The surface this antibody Fv covers on its target, a bacterial DUF4406 domain-containing protein, is made largely of loops, bordered by helices and strands. It mixes charged side chains with nonpolar ones.

Target sequence: MKVYLAGPMTGYVGHNFPAFNYAAKVLRDRGFEVINPAELVEDPTKPWEYYMRRDIPLLCECEAIALLPGWTESRGADLEDSIANALGMPEIIVSDYVAPIDQHNIHGKKEPING

Starting Fv: VH: EVQLVESGGGLVQPGGSLRLSCAASGFTISDYSIHWVRQAPGKGLEWVASIRPSWGRTYYADSVKGRFTISADTSKNTAYLQMNSLRAEDTAVYYCARVEVVDVIPFMGYWGQGTLVTVSS VL: DIQMTQSPSSLSASVGDRVTITCRASQSIYDALAWYQQKPGKAPKLLIYSASTLQSGVPSRFSGSRSGTDFTLTISSLQPEDFATYYCQQSEKRPPTFGQGTKVEIK

Predicted structure:
Amino acid sequence: MKVYLAGPMTGYVGHNFPAFNYAAKVLRDRGFEVINPAELVEDPTKPWEYYMRRDIPLLCECEAIALLPGWTESRGADLEDSIANALGMPEIIVSDYVAPIDQHNIHGKKEPING
Amino acid sequence: EVQLVESGGGLVQPGGSLRLSCAASGFTISDYSIHWVRQAPGKGLEWVASIRPSWGRTYYADSVKGRFTISADTSKNTAYLQMNSLRAEDTAVYYCARVEVVDVIPFMGYWGQGTLVTVSS
Amino acid sequence: DIQMTQSPSSLSASVGDRVTITCRASQSIYDALAWYQQKPGKAPKLLIYSASTLQSGVPSRFSGSRSGTDFTLTISSLQPEDFATYYCQQSEKRPPTFGQGTKVEIK
Repeated sequence: MKVYLAGPMTGYVGHNFPAFNYAAKVLRDRGFEVINPAELVEDPTKPWEYYMRRDIPLLCECEAIALLPGWTESRGADLEDSIANALGMPEIIVSDYVAPIDQHNIHGKKEPING
Repeated sequence: EVQLVESGGGLVQPGGSLRLSCAASGFTISDYSIHWVRQAPGKGLEWVASIRPSWGRTYYADSVKGRFTISADTSKNTAYLQMNSLRAEDTAVYYCARVEVVDVIPFMGYWGQGTLVTVSS
Repeated sequence: DIQMTQSPSSLSASVGDRVTITCRASQSIYDALAWYQQKPGKAPKLLIYSASTLQSGVPSRFSGSRSGTDFTLTISSLQPEDFATYYCQQSEKRPPTFGQGTKVEIK
């Protein structure tokens, strides 16, 4: 099953790439083919519209959307989920695939002002 | 000081309509998710609807979908809940709340005092 | 939807008692749980967010903890102003859902 990974990036430590990359590994180990947008980011200073124009076609090629924690509070992930729902794509909740002891790996952290 | 003030509640007959207002002060509503939560007399809290004005996105509980419409007027810093085809089970105190987010976790940090809607013959 | 099962539905306690209220989620919600206090005729007030973090201005006698999908609100020494109804609420998945509430009454 080919899945598109969605979740928050803006304003998180390392653009939340560690959470995305961890989730991608977990899902791939379970046999999913994963489109992970964090692996495709070449310049994190590009605007929101640039990445959405790149990523929406990739979402449309997938069979399902996989949702990271905090997706409801991410403008990009919220839009991607609404497109997925309109296209009849099932939702996969990433936290369901992660053991309780490892959940911190997919729950991102806001960047502190000093550090 | 962050404040939310609900208004527009009252008595209405089944099948009628009512529009609730949630006037915000101390912050700009376009920057936040605004939720409506209701509480029937002697009952618990039930989420009704939410809006993220800057994203143009709205969400509804299944129990109100198709009958209620949430909206915002950013020039008046006010959110609205238009309630149509009202039923007796819609009788409740209606609260609006502002959502805060810490480390991807949202929660309702600020609440208004509520406005009572009574749907009765 | 994620169901939140709160217990007990009500309890009676005396000033100074240690009070424990529990909330169980029907699936994993990590730390995405808030506790609210509601007094009669008033709006809910946030006590605890992210399972265990006290909201500013909330007395330190309140605490929250998580064990798996079980969440606990504890009042270490009940005060007269703590007689209220308490609600848990999950925010891991839309729609947000509440427990049915726990009424804490004077004995």

All structures and binding effects described here are computed, not measured. Numbering is sequential along each chain. Antibody residues are marked heavy or light, and unmarked residues belong to the target. Each mutant is built on the running best and compared with it.

The first mutant, heavy W55D, replaces a CDR-H2 tryptophan lying against Glu73, Ser74, Arg75 and Asp78. The result is a large predicted loss. No reliable bound pose emerges, plausibly because a broad ring gives way to a small negative group beside two acids.

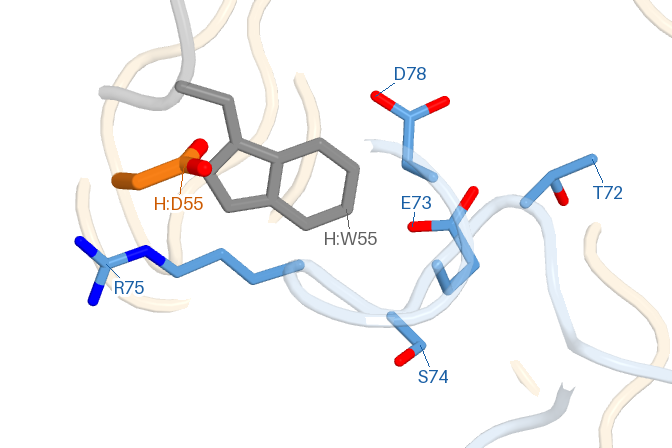
Heavy W55D near Glu73, Arg75 and Asp78, with the old side chain gray, the new one orange and target residues blue. The close-ups each come from a single predicted structure, whose polar contacts are dashed; the text counts only contacts that most of the models share.

Heavy S54P + R57Y changes a serine that grazes Arg75 and an arginine that salt-bridges Asp78 and hydrogen-bonds to Ser82. The predicted effect is strongly negative, and the Fv cannot be placed with confidence. Either the missing charge or proline's backbone constraint could be responsible.

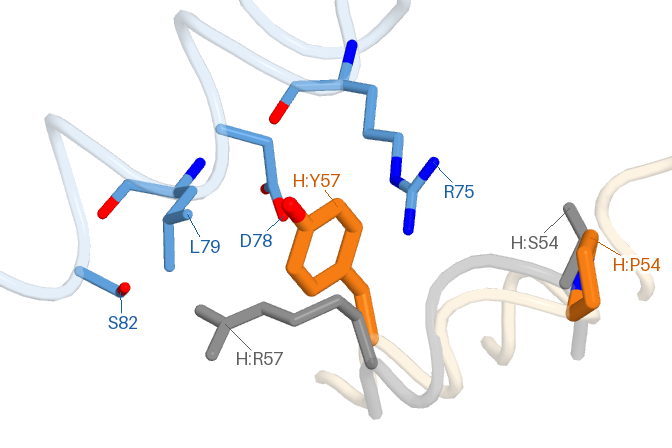
Heavy S54P + R57Y, laid onto the earlier pose near Arg75, Asp78 and Ser82.

Heavy R57K replaces only that arginine, the partner of Asp78 and Ser82. It brings a large predicted gain and becomes the running best. Lysine keeps the salt bridge but drops the Ser82 bond. Elsewhere, the heavy Asp103 backbone hydrogen-bonds to Tyr12, light Ser28 bonds to Asp96, and light Tyr30 meets Pro69, suggesting that the smaller cation lets the whole Fv settle better.

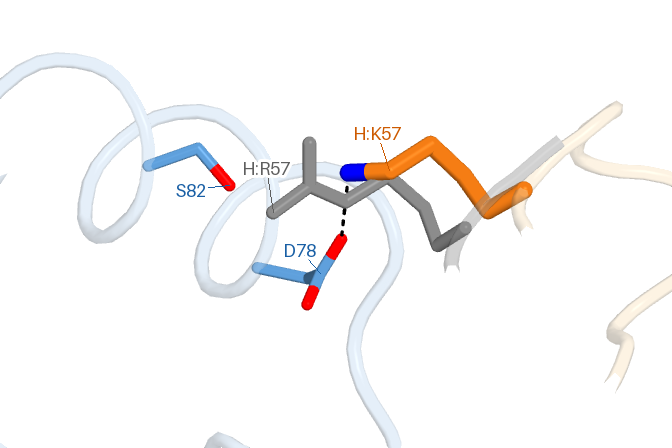
Heavy R57K beside Asp78 and Ser82.

Next comes heavy V101S + light E92H + light K93I. The valine rests on Glu73, the glutamate makes a backbone hydrogen bond with Trp71, and the lysine touches Trp71 and Ile93 while pairing with Glu91. A large predicted loss follows. Light His92 adds contacts with Pro69, Ile93 and Ser95, but these may be outweighed by thinner packing on Glu73 and lost salt bridges to Glu91 and Lys109.

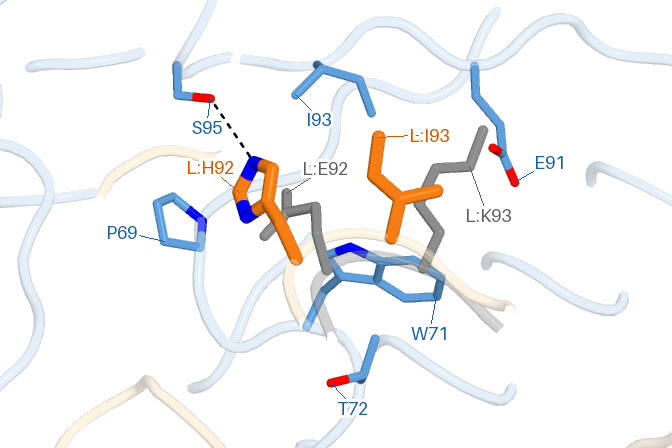
Light E92H + K93I near Trp71, Glu91 and Ile93.

In heavy V104T + light E92R, the same glutamate changes along with a CDR-H3 valine nestled among Tyr12, Pro69, Gly70, His107 and Gly108. The predicted effect is sharply negative. Threonine hydrogen-bonds to His107 and arginine touches Ile93, but the Trp71 bond disappears and heavy Asp103 loses contacts. The cost cannot be assigned to either replacement alone.

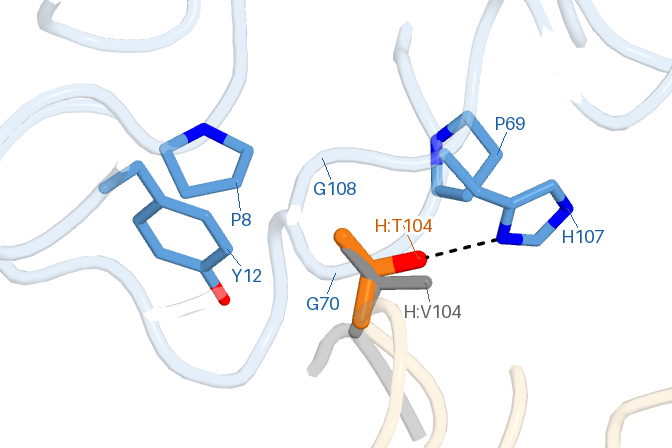
Heavy V104T among Tyr12, Pro69, Gly70 and His107.

Heavy I105Y replaces an isoleucine that only brushes His107. The predicted loss is large. Tyrosine lies against Pro69 and His107 and hydrogen-bonds to the latter, yet heavy Asp103 loses contacts with Tyr12, His107 and Lys109. In this setting, the ring seems to fit at its neighbor's expense.

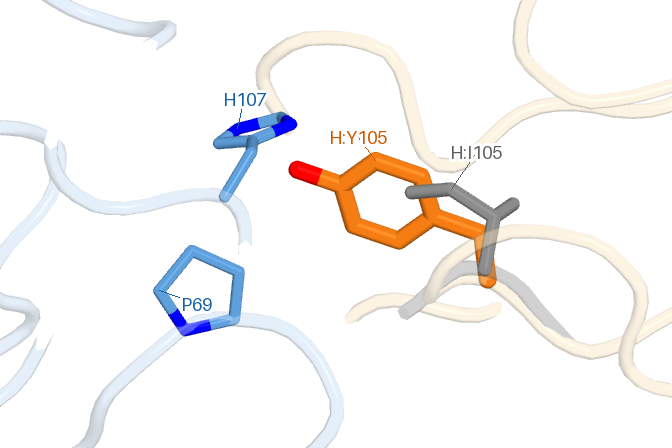
Heavy I105Y beside Pro69 and His107.

Heavy W55F + light R94I alters the tryptophan covering Glu73 to Arg75 and an arginine that salt-bridges Asp78 and bonds to the Thr72 backbone. This pair gives a large predicted loss, with no dependable pose. The smaller ring and the missing charge may both contribute.

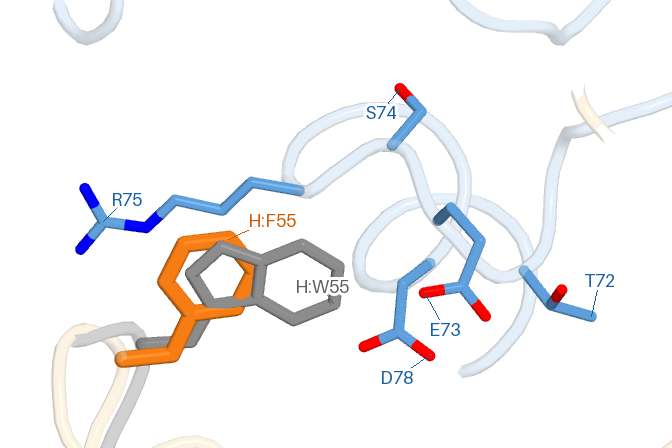
Heavy W55F, laid onto the earlier pose near Glu73, Arg75 and Asp78.

Heavy Y59K + light Y30S + light R94L replaces a tyrosine hydrogen-bonded to Asp78, another spanning Pro69, Ser95, Gln103 and His107, and the arginine at Thr72 and Asp78. The predicted effect is strongly negative. Lysine forms a salt bridge to Asp78, but serine and leucine scarcely reach the target, so the light chain probably gives up more than the heavy chain adds.

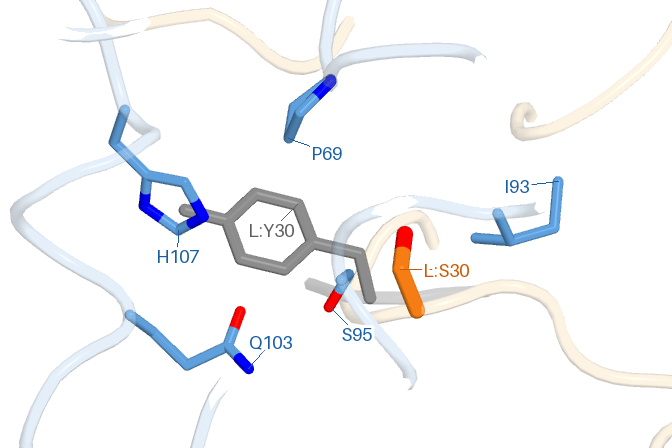
Light Y30S near Pro69, Ser95, Gln103 and His107.

Heavy D103K + light S91G changes an aspartate that pairs with Lys109 and contacts Tyr12, His107 and Lys110, plus a serine that skims Thr72. The outcome is a large predicted loss. Glycine still skims Thr72, while lysine makes only glancing contact with His107 and Gly108. Repulsion from Lys109 is a likely contributor.

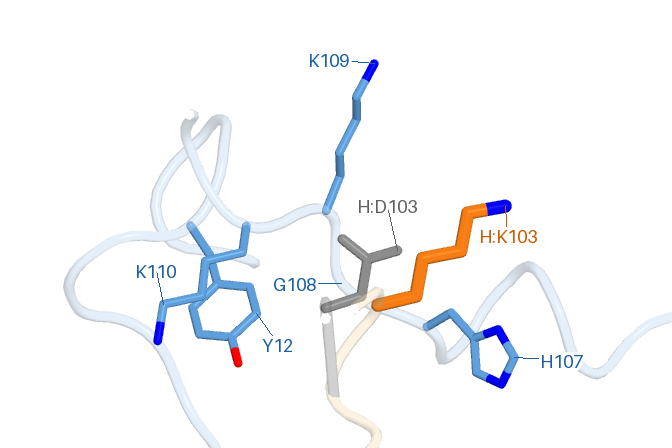
Heavy D103K near Tyr12, His107, Lys109 and Lys110.

Heavy R52Y + heavy Y59D + light E92Y replaces, respectively, a salt-bridge partner of Glu73 and hydrogen-bond partners of Asp78 and Trp71. The predicted loss is large, and the binding pose is uncertain. Removing a cation and adding an anion probably suits this acidic patch poorly, leaving the effect of light Tyr92 unknown.

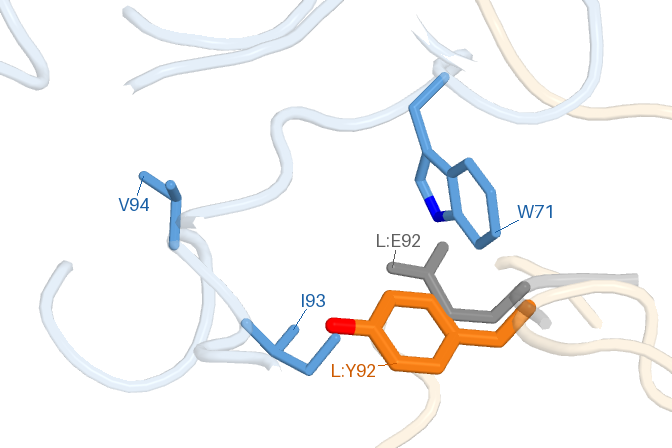
Light E92Y, laid onto the earlier pose near Trp71, Ile93 and Val94.

Heavy W55F + D103N changes the ring over Glu73 to Arg75 and the acid paired with Lys109. Its predicted effect is strongly negative, with no convincing pose. Both replacements look conservative, but one removes packing surface and the other a charge, and either may matter.

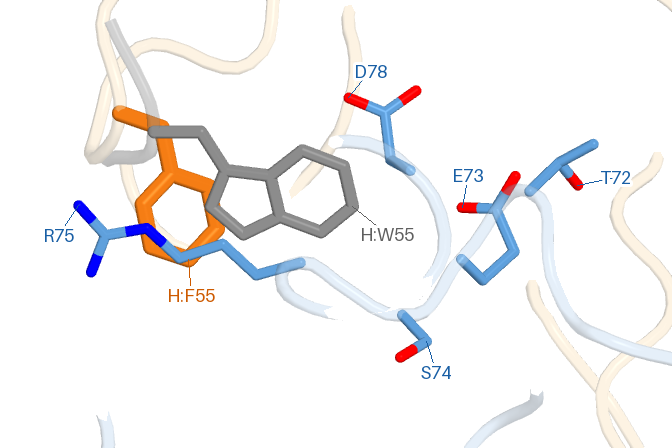
Heavy W55F, overlaid on the earlier pose beside Glu73, Ser74 and Arg75.

Light Y30D + A32L + E92W replaces the tyrosine hydrogen-bonded to His107, an alanine without steady contact, and the glutamate bonded to Trp71. A predicted gain makes this the running best. Tryptophan keeps the backbone bond and spreads over Leu67, Leu68, Pro69, Trp71 and Ile93. Aspartate preserves the His107 bond, and leucine grazes Pro69 and Gly70. Covering the nonpolar patch may offset the contacts lost, including the salt bridge from heavy Lys57 to Asp78, though no replacement is tested alone.

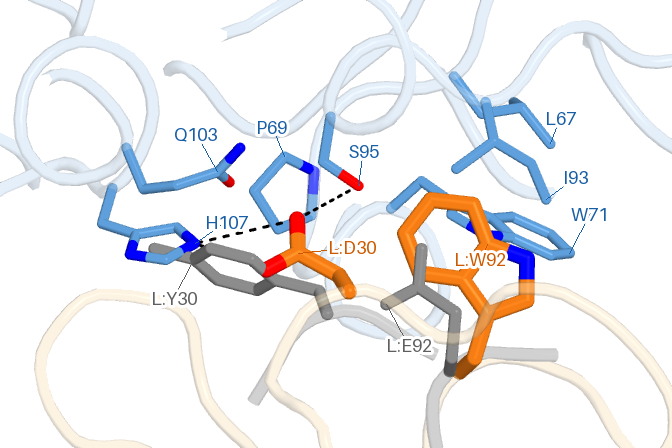
Light Y30D + E92W near Leu67, Pro69, Trp71, Ile93 and His107.

Heavy V99T + light S28T + light K93E alters a valine brushing Glu73, the serine bonded to Asp96, and the lysine paired with Glu91. A large predicted loss results, without a trustworthy pose. Charge reversal opposite Glu91 is a plausible cause, although the other replacements may contribute.

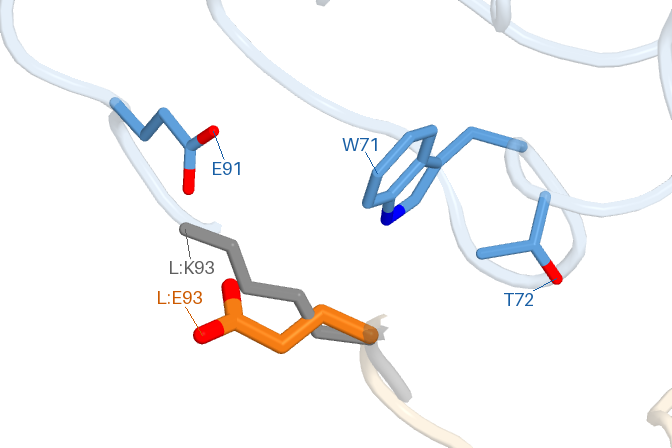
Light K93E, laid onto the earlier pose near Trp71, Thr72 and Glu91.

Heavy V99P + heavy V104G + light R94Q changes the valine near Glu73, the valine between Tyr12, Pro69 and His107, and the arginine paired with Asp78. The predicted effect is sharply negative, and no clear placement emerges. Lost packing, lost charge and an altered CDR-H3 backbone are all possible reasons.

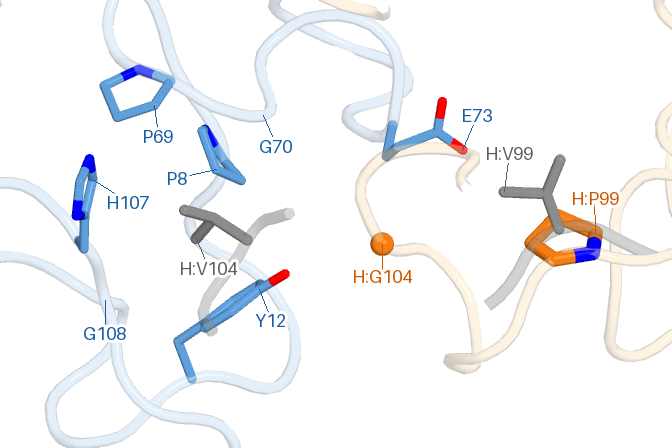
Heavy V99P + V104G, laid onto the earlier pose near Tyr12, Pro69, Glu73 and His107.

Heavy P53S + I105Y replaces two residues that have no steady target contact in the running best. The predicted effect is positive, and both are carried forward. Serine makes no steady contact either, while tyrosine rests on His107 and hydrogen-bonds to it. This time heavy Asp103 gains bonds to Tyr12 and the Lys110 backbone. Since heavy I105Y alone gave a predicted loss earlier, the serine or the altered light chain may help accommodate the ring, or the serine may supply the benefit itself.

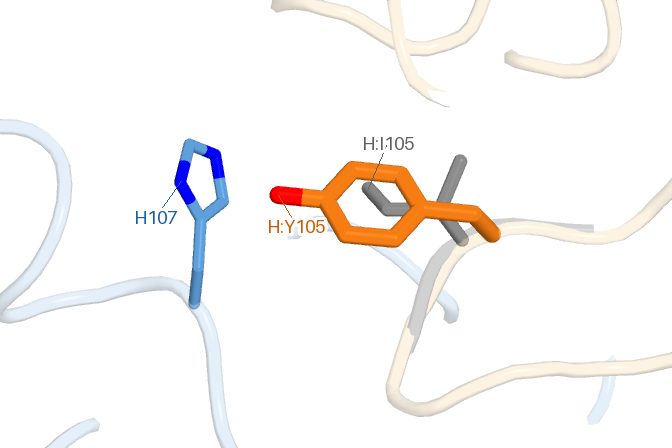
Heavy I105Y beside His107.

Light D30L replaces the aspartate that touches Pro69 and Ser95 and hydrogen-bonds to His107. It produces a large predicted loss. Leucine retains Pro69 and Ser95 but loses His107, and light Ser28 releases Asp96, although heavy Lys57 regains Asp78. The His107 bond appears important, since tyrosine and aspartate make it here while serine and leucine do not.

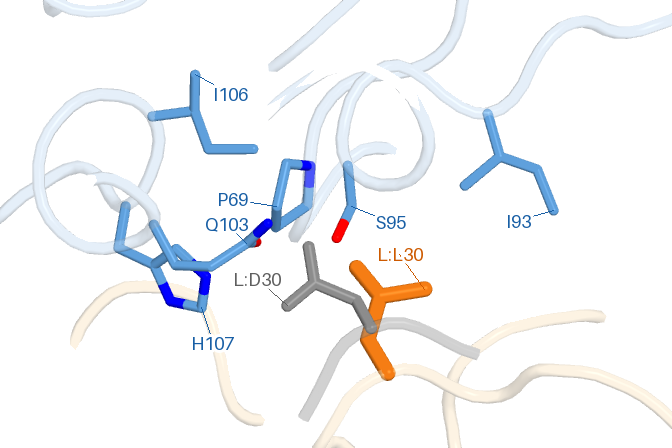
Light D30L near Pro69, Ser95 and His107.

The best design overall combines heavy P53S + R57K + I105Y with light Y30D + A32L + E92W. It shows a large predicted gain over the start, and its interface is modelled with confidence.

Final Fv: VH: EVQLVESGGGLVQPGGSLRLSCAASGFTISDYSIHWVRQAPGKGLEWVASIRSSWGKTYYADSVKGRFTISADTSKNTAYLQMNSLRAEDTAVYYCARVEVVDVYPFMGYWGQGTLVTVSS VL: DIQMTQSPSSLSASVGDRVTITCRASQSIDDLLAWYQQKPGKAPKLLIYSASTLQSGVPSRFSGSRSGTDFTLTISSLQPEDFATYYCQQSWKRPPTFGQGTKVEIK

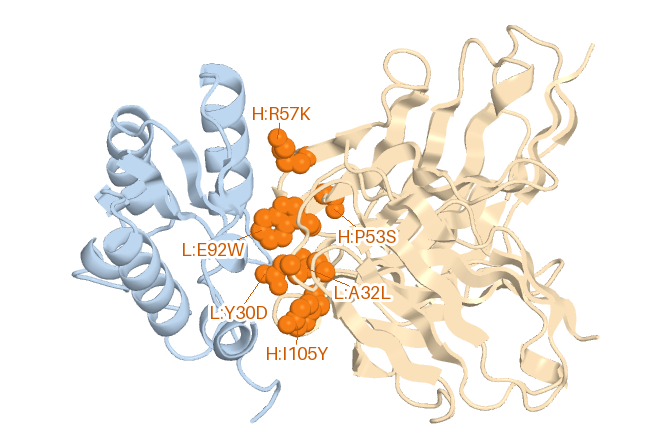
The final complex, with the target pale blue, the Fv pale orange and side chains that differ from the start as orange spheres.

Around Glu73 and Asp78, the predictions favor a broad tryptophan at heavy 55, a hydrogen-bonding tyrosine at heavy 59 and arginine at light 94. They prefer lysine to arginine at heavy 57, even though its salt bridge does not persist. Along the loop from His107 to Lys110, they favor an acid at heavy 103, a compact nonpolar valine at heavy 104, and a side chain at light 30 that can hydrogen-bond to His107. Tyrosine at heavy 105 is favored only alongside other replacements. Tryptophan at light 92 suits the nonpolar patch around Trp71, with lysine at light 93 facing Glu91.

Many of these preferences rest on combined replacements and so remain tentative. Taken together, the predictions argue against placing acids beside Glu73, Asp78 or Glu91, placing a cation beside Lys109, shrinking well-packed side chains, or adding a local contact that pulls heavy Asp103 away from Lys109.